Student: The target is a helix-turn-helix domain protein.

Target sequence: MEVGKRLRRLRQKKKETITRVSLAVKVAPSTLTAYELGDRTPRDDVKKRIAKYYGMTVEDIFFK

Starting binder: SETLEEIMAKFENGVSDFLEAIQEGSESEAAHERSLRRAFQAFIRVHPDLAIRQARGFIDAVAGSPRLSRRFAQFVEDVRREVRLEQ

Structure prediction before any mutation:
Amino acid sequence: MEVGKRLRRLRQKKKETITRVSLAVKVAPSTLTAYELGDRTPRDDVKKRIAKYYGMTVEDIFFK
Amino acid sequence: SETLEEIMAKFENGVSDFLEAIQEGSESEAAHERSLRRAFQAFIRVHPDLAIRQARGFIDAVAGSPRLSRRFAQFVEDVRREVRLEQ
């Protein structure tokens, strides 16, 4: 749950929509929504794309 | 006039906002529901099959949270019924 909230806060801070971020990280909007709500955990390749998009490390987002 | 892409985006963003509001117990839940209702009605009127397919995608994506998935599924059925009755 905490990781999902962190993802949501990162997107909100950048004032980005679900649609725009999901396109950039190559997942469906419903899948990104599920990640942010804590209902699903991204696979490692998706974690890397998310980290790159936000300019952070996988560790910073997913392991802190 | 709105394109299908714009209509879809409004729906997708509206669902995300609505589900977050439910999860957080936010006072803005009702406002997000009203906005989403309008967006979903517009989507159904323009492309009913795609609208239902996209809505089911969100239901499936949050199936691990029965509170979210059931509430959204009920919302989807309510709006579908409303649009049918207008015909």

None of these binders has been made or tested, so all structures and outcomes are predictions.

Which binds more strongly, the starting binder or its V62D variant?

Tutor: The starting binder is predicted to be far stronger, so it remains the parent, the best design so far and the base for further swaps. Its V62, on helix 3, rests against target D39. With aspartate there, the binder has no reliable predicted placement. Repulsion between the acids could contribute, as could losing valine's nonpolar surface.

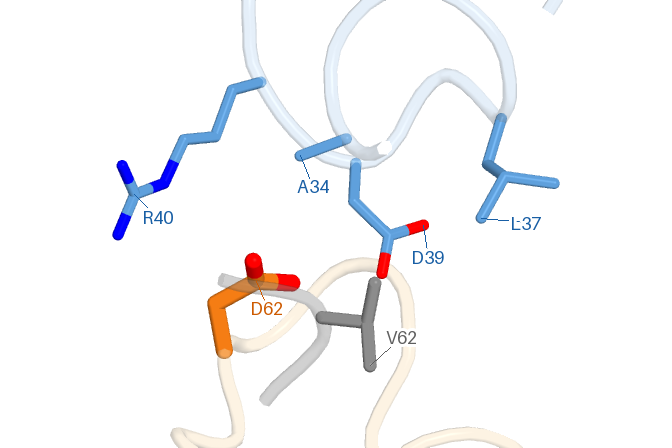
V62D laid onto the parent's pose, with the old side chain gray, the new one orange, and target A34, L37, D39 and R40 blue. These views use one predicted model apiece and draw its polar contacts as dashes; the discussion ignores those that don't recur across predictions.

Student: Should I prioritize E12M+N13D+F58M when choosing binders to make?

Tutor: No, predicted binding falls, and the parent stays. On binder helix 1, M12 and D13 both lose their predecessors' hydrogen bonding to target T19. On helix 3, M58 still meets target S30 and T33 but lacks phenylalanine's contact with P29. These losses may explain the drop, though this design cannot separate the swaps.

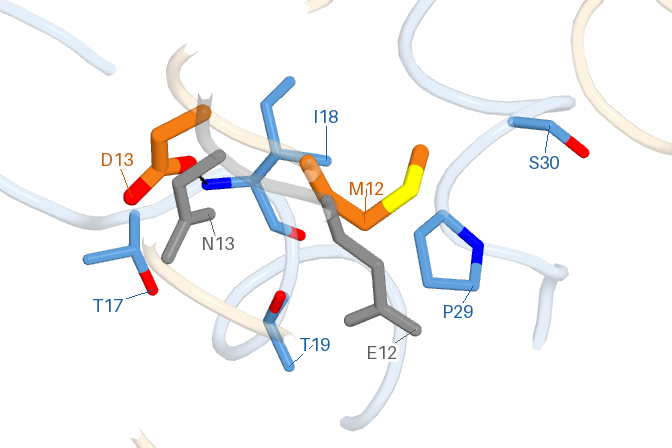
N13D and E12M beside target T17, I18, T19, P29 and S30.

Student: Is E12Q+N13S+F58W affinity-enhancing, affinity-reducing or affinity-neutral?

Tutor: Strongly affinity-reducing in the prediction, so it is dropped. No dependable binding arrangement emerges. Serine may be too short to replace binder N13's hydrogen bonds to target I18 and T19, and tryptophan may crowd target P29, S30 and T33, but both are guesses from the parent's structure.

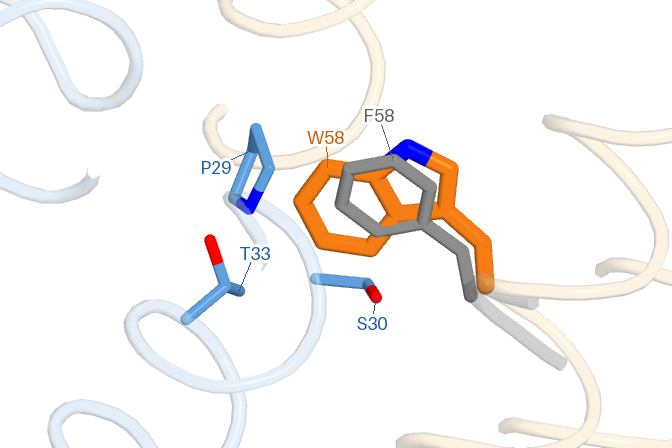
F58W beside target P29, S30 and T33.

Student: Any binding benefit from V62R?

Tutor: None, it is a large predicted liability. Arginine might seem a natural partner for target D39, yet it only grazes that residue, and binder A9 and N13 lose their hold on target T19. Since both charges fare badly at position 62, the site probably suits a compact, nonpolar side chain. Valine stays.

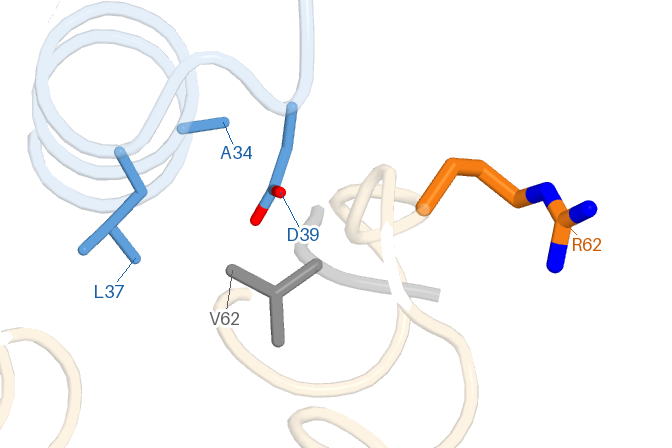
V62R beside target A34, L37 and D39.

Student: Real talk, is S65D bad news for binding?

Tutor: Yes, predicted binding suffers, so serine stays. This binder loop residue hydrogen-bonds to target D39 through its backbone both before and after the swap. The contacts therefore don't explain the loss, although placing a negative charge near D39 is a plausible cost.

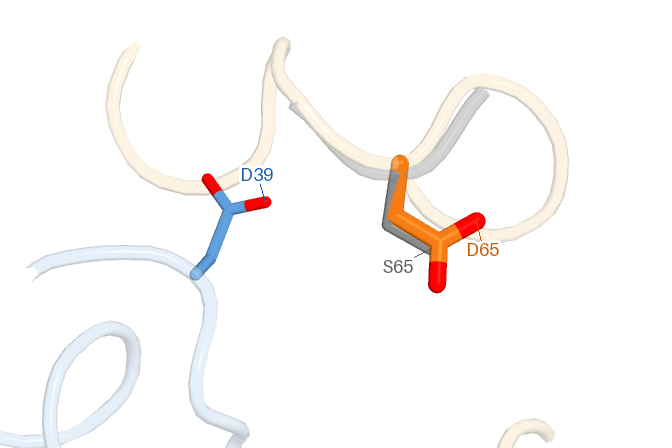
S65D beside target D39.

Student: Is E12H+G57D predicted to strengthen or weaken binding?

Tutor: It is predicted to strengthen it, and this design becomes the parent. Binder H12 keeps glutamate's hydrogen bond to target T19 and its contact with P29. D57, on helix 3, only skims target S30, as glycine does. Binder S65 gains a hydrogen bond to target D39, while binder N13, E20 and Q23 lose bonds to target T19, Q12 and R8, respectively. That mixed picture offers no clear cause, and neither swap can take sole credit.

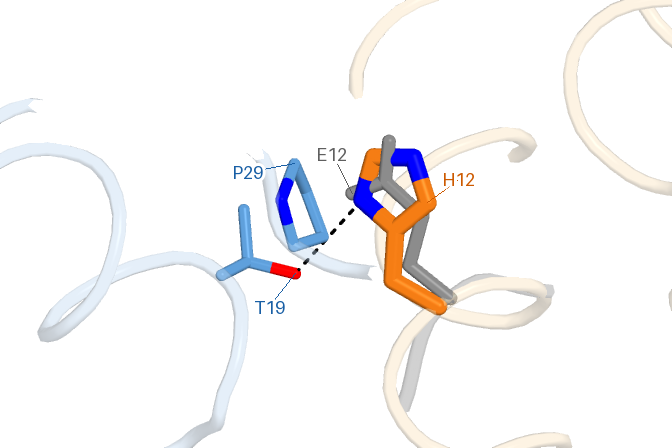
E12H beside target T19 and P29.

Student: How does N13S+D17Q+L19N rank against this new parent?

Tutor: The parent is predicted to bind much more strongly and is kept. The variant cannot be placed on the target with confidence. All three swaps lie on binder helix 1, where N13 bonds to the backbone of target I18 and T19, D17 lies at the fringe of target R8, and L19 leans on target L37. Shortening N13 and making that leucine contact polar could each hurt.

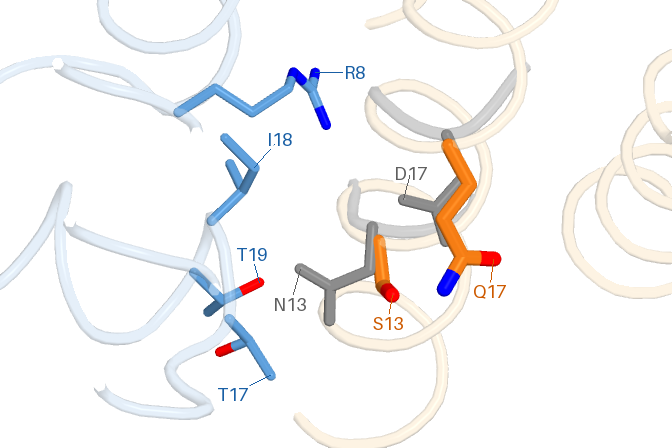
N13S and D17Q laid onto the parent's pose, beside target R8, T17, I18 and T19.

Student: Does A9S deserve priority for synthesis?

Tutor: Yes, predicted binding rises, and the swap joins the parent. On binder helix 1, A9 simply sits against target T19. Serine adds a hydroxyl with little extra bulk and hydrogen-bonds to that threonine, a likely source of the gain. Binder H12 also picks up contact with target I18.

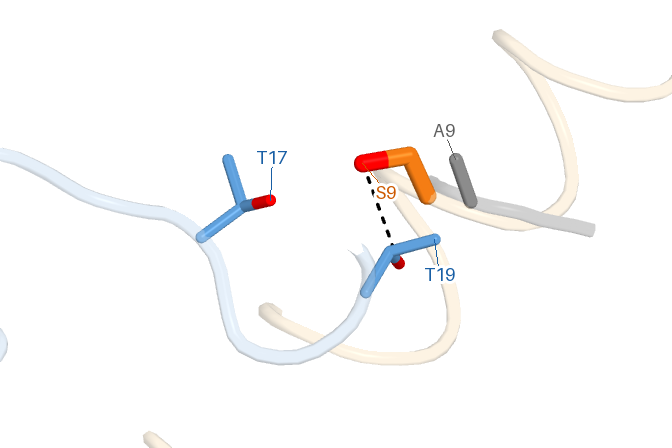
A9S beside target T17 and T19.

Student: How would you categorise N13Y+D57Q?

Tutor: As sharply reducing predicted affinity, so the parent stands. Binder N13 nestles against target T17 and bonds to the backbone of I18, whereas tyrosine finds no lasting contact, perhaps because its ring is too bulky. Binder position 57 stays at the edge of target S30. The hydrogen bond from binder S9 to target T19 disappears, as does the one binder S65 gains to target D39 with E12H+G57D.

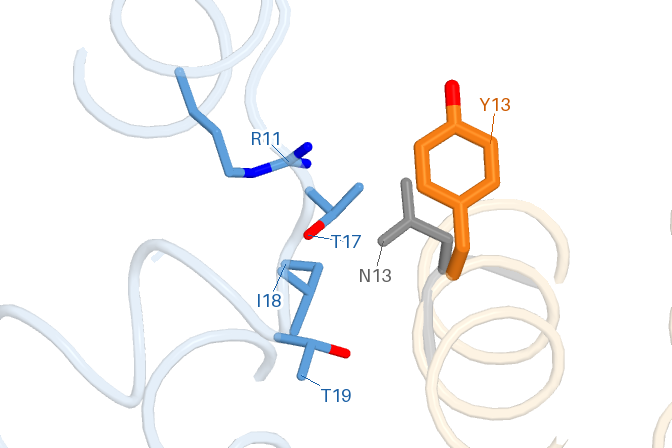
N13Y beside target R11, T17, I18 and T19.

Student: Is there any benefit from N13D alone?

Tutor: No predicted benefit and no harm, so the parent keeps asparagine. Aspartate has nearly the same shape, still touches target T17, and can still accept a hydrogen bond from the backbone of I18. This suggests that the E12M+N13D+F58M loss involves one or both methionines.

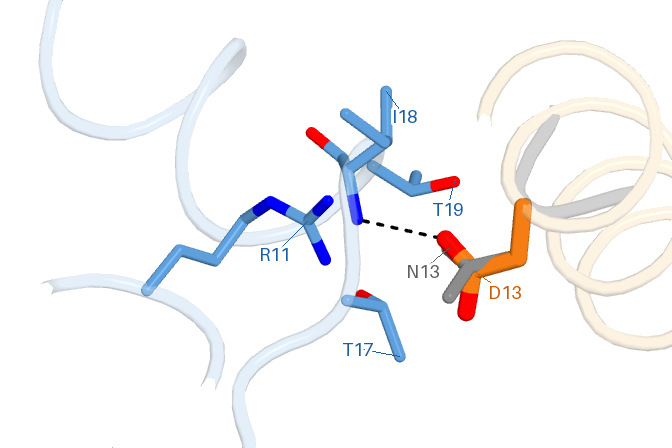
N13D beside target R11, T17, I18 and T19.

Student: Frankly, is M8Q+F58A bad news?

Tutor: Yes, modelled binding weakens, and both swaps are dropped. Binder F58 covers target P29, S30 and T33, while the much smaller alanine hardly reaches S30. Position 8, on helix 1, only brushes target T19 either way. Binder S16 gains a hydrogen bond to target R11, but binder S9 and H12 lose theirs to T19. The missing ring is a plausible cause, though M8Q may contribute.

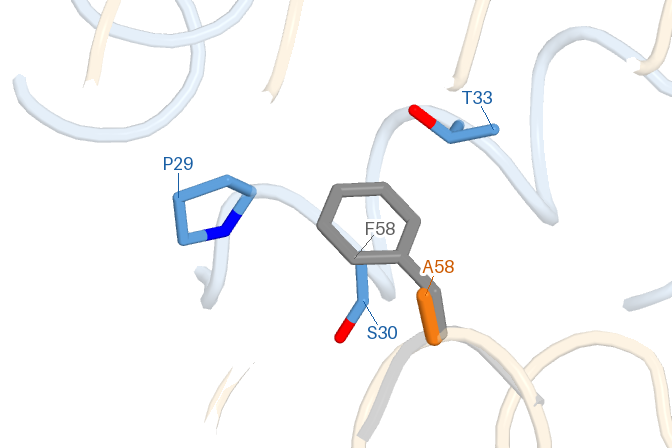
F58A beside target P29, S30 and T33.

Student: Would S9G strengthen or weaken binding?

Tutor: It is predicted to weaken it, so binder S9 stays. Glycine loses the hydrogen bond to target T19 and nearly all contact with it, and its flexibility may also unsettle the helix. Serine outranks both alanine and glycine here, which points to a useful hydroxyl in this parent.

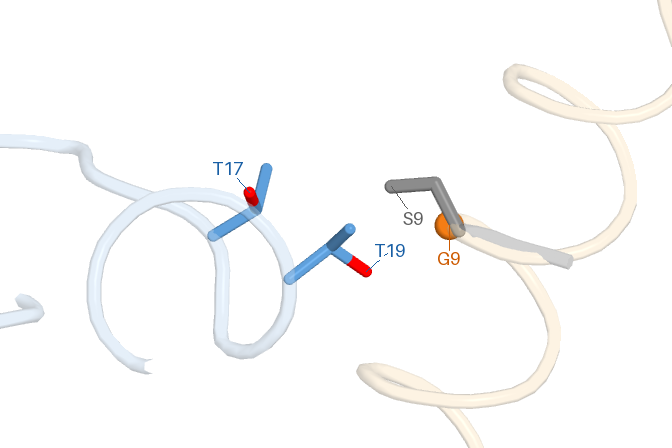
S9G beside target T17 and T19.

Student: Which is stronger, D17Y or the parent?

Tutor: The parent, by a wide predicted margin, so it stays. In this parent, binder D17 forms a salt bridge with target R8. Tyrosine removes the charge and makes no stable contact in return, and binder H12 slips off target I18. Losing the charge pairing probably accounts for part of the drop.

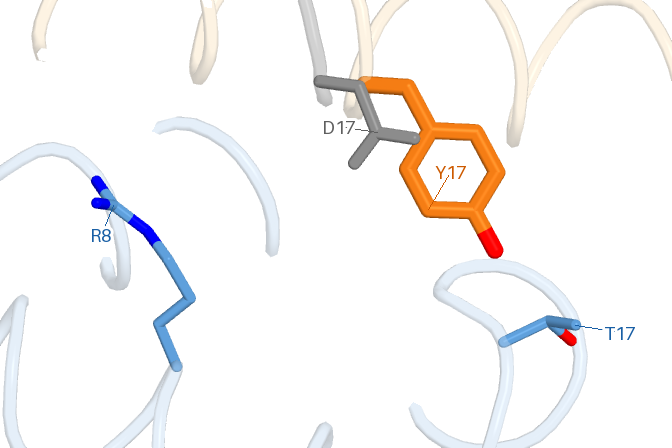
D17Y beside target R8 and T17.

Student: Should I prioritize D57Q on its own?

Tutor: No, expected binding falls, and binder D57 is kept. Both side chains scarcely meet target S30, so the contacts give no explanation, though longer-range attraction to this basic target might favor the acid. The loss is smaller than with N13Y+D57Q, implying that tyrosine does additional harm there.

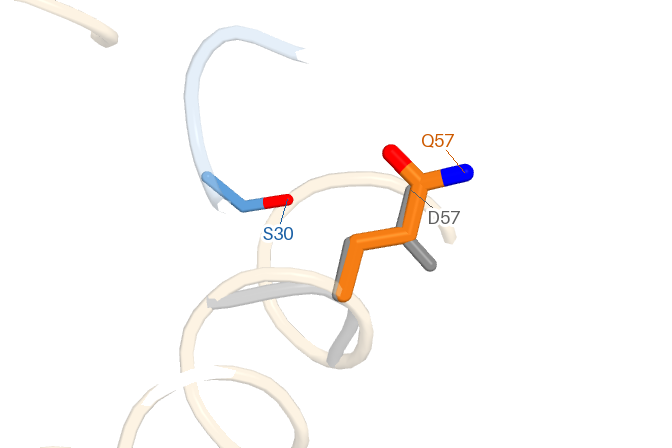
D57Q beside target S30.

Student: Which category fits N13D+F58H+R70E?

Tutor: Affinity-enhancing, by prediction, and it becomes the parent. Binder D13 preserves the contacts with target T17 and I18. H58 rests on target S30 alone, a smaller footprint than phenylalanine's, and position 70, on helix 4, has no persistent target contact before or after. Binder S16 gains a hydrogen bond to target R11 and binder V62 reaches target A34, while binder S9 and H12 lose their bonds to target T19. A more negative binder may suit this target, but N13D alone is neutral and the other swaps aren't isolated, so the credit goes to the combination.

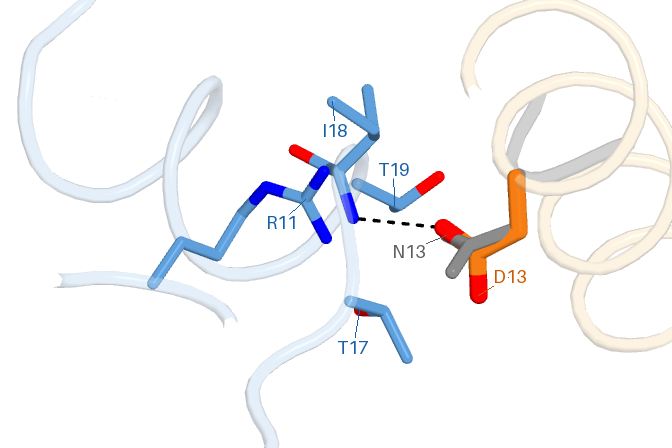
N13D beside target R11, T17, I18 and T19.

Student: Any gain from D17E+D60A+L68I?

Tutor: Neither gain nor harm is predicted, so the parent is unchanged. Binder D17 now only grazes target R8, and E17 similarly grazes target Q12. Position 60, on helix 3, stays marginal to target R40, and I68, on helix 4, loses leucine's faint contact with target L37 and D39. These positions seem peripheral enough to tolerate the swaps.

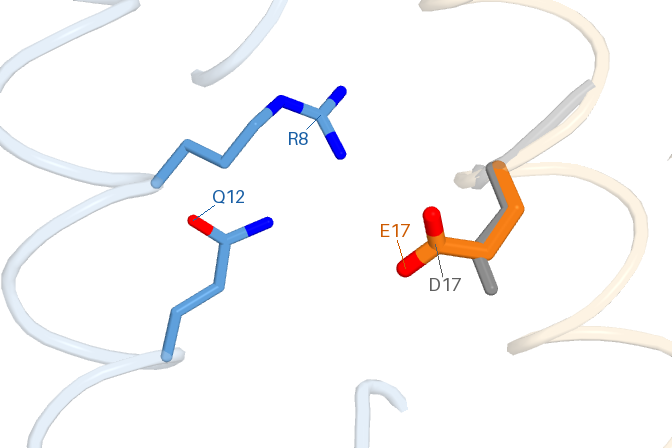
D17E beside target R8 and Q12.

Student: Is S16N+E24H bad news for binding?

Tutor: No, the prediction is neutral, and the parent stays. On binder helix 1, N16 keeps serine's contacts with target R8, R11 and I18 and adds hydrogen bonds to T33 and E36. Further along, H24 gives up glutamate's salt bridge to target K5. The effects may cancel, or both may be small.

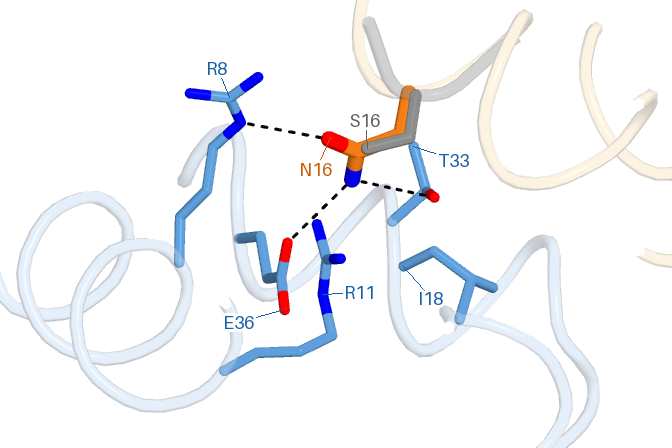
S16N beside target R8, R11, I18, T33 and E36.

Student: Is E24K+L68I expected to strengthen or weaken binding?

Tutor: Neither, predicted binding stays about the same, so the swaps aren't kept. Binder K24 loses the salt bridge to target K5, and neither it nor I68 holds on to the target. Tolerance of a charge reversal suggests that this bridge contributes little.

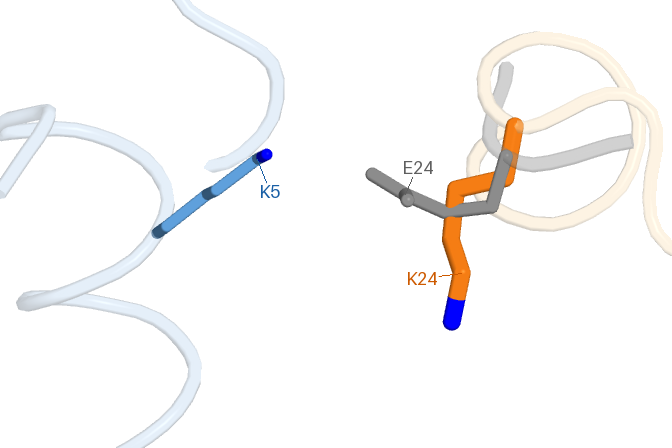
E24K beside target K5.

Student: Which design is best overall?

Tutor: The one carrying A9S+E12H+N13D+G57D+F58H+R70E. It is predicted to bind far better than the starting binder, with a confidently modelled interface.

Final sequence: SETLEEIMSKFHDGVSDFLEAIQEGSESEAAHERSLRRAFQAFIRVHPDLAIRQARDHIDAVAGSPRLSERFAQFVEDVRREVRLEQ

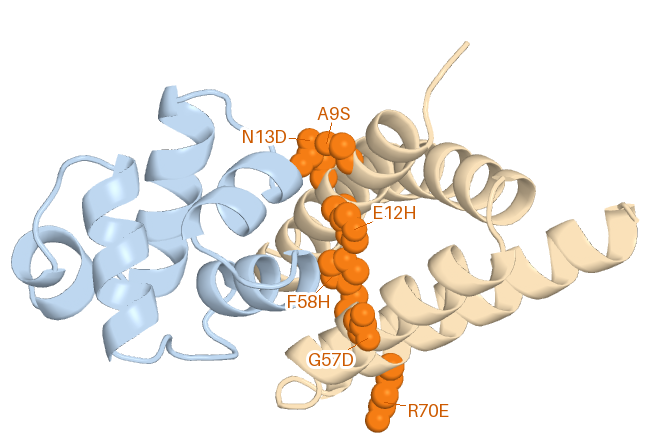
The final complex, with the target pale blue, the binder pale orange, and side chains that differ from the start as orange spheres.

Student: What does this target want from a binder?

Tutor: On binder helix 1, the predictions favor a short hydrogen-bond acceptor, asparagine or aspartate, at position 13 against the backbone of target I18. Around it, binder H12 lies on target I18 and P29, a small polar residue at 16 bonds to target R8 and R11, and acidic E20 pairs with target R8 and R9. Nonpolar L19 and polar Q23 hold target L37. Serine is preferred at binder position 9, although its bond to target T19 is absent from the final model.

On helix 3 and the following loop, they favor compact, nonpolar V62 against target A34 and D39, with binder S65 bonding to D39 and binder H58 and A61 resting on target S30. Acidic residues at binder positions 17 and 57 also fare well, while 24, 60 and 68 appear tolerant.

The predictions argue against either charge at binder position 62, aspartate at 65, glycine at 9, glutamine at 57, and tyrosine at 13 or 17. Negative charge seems to suit this target, provided it stays clear of the target's own D39.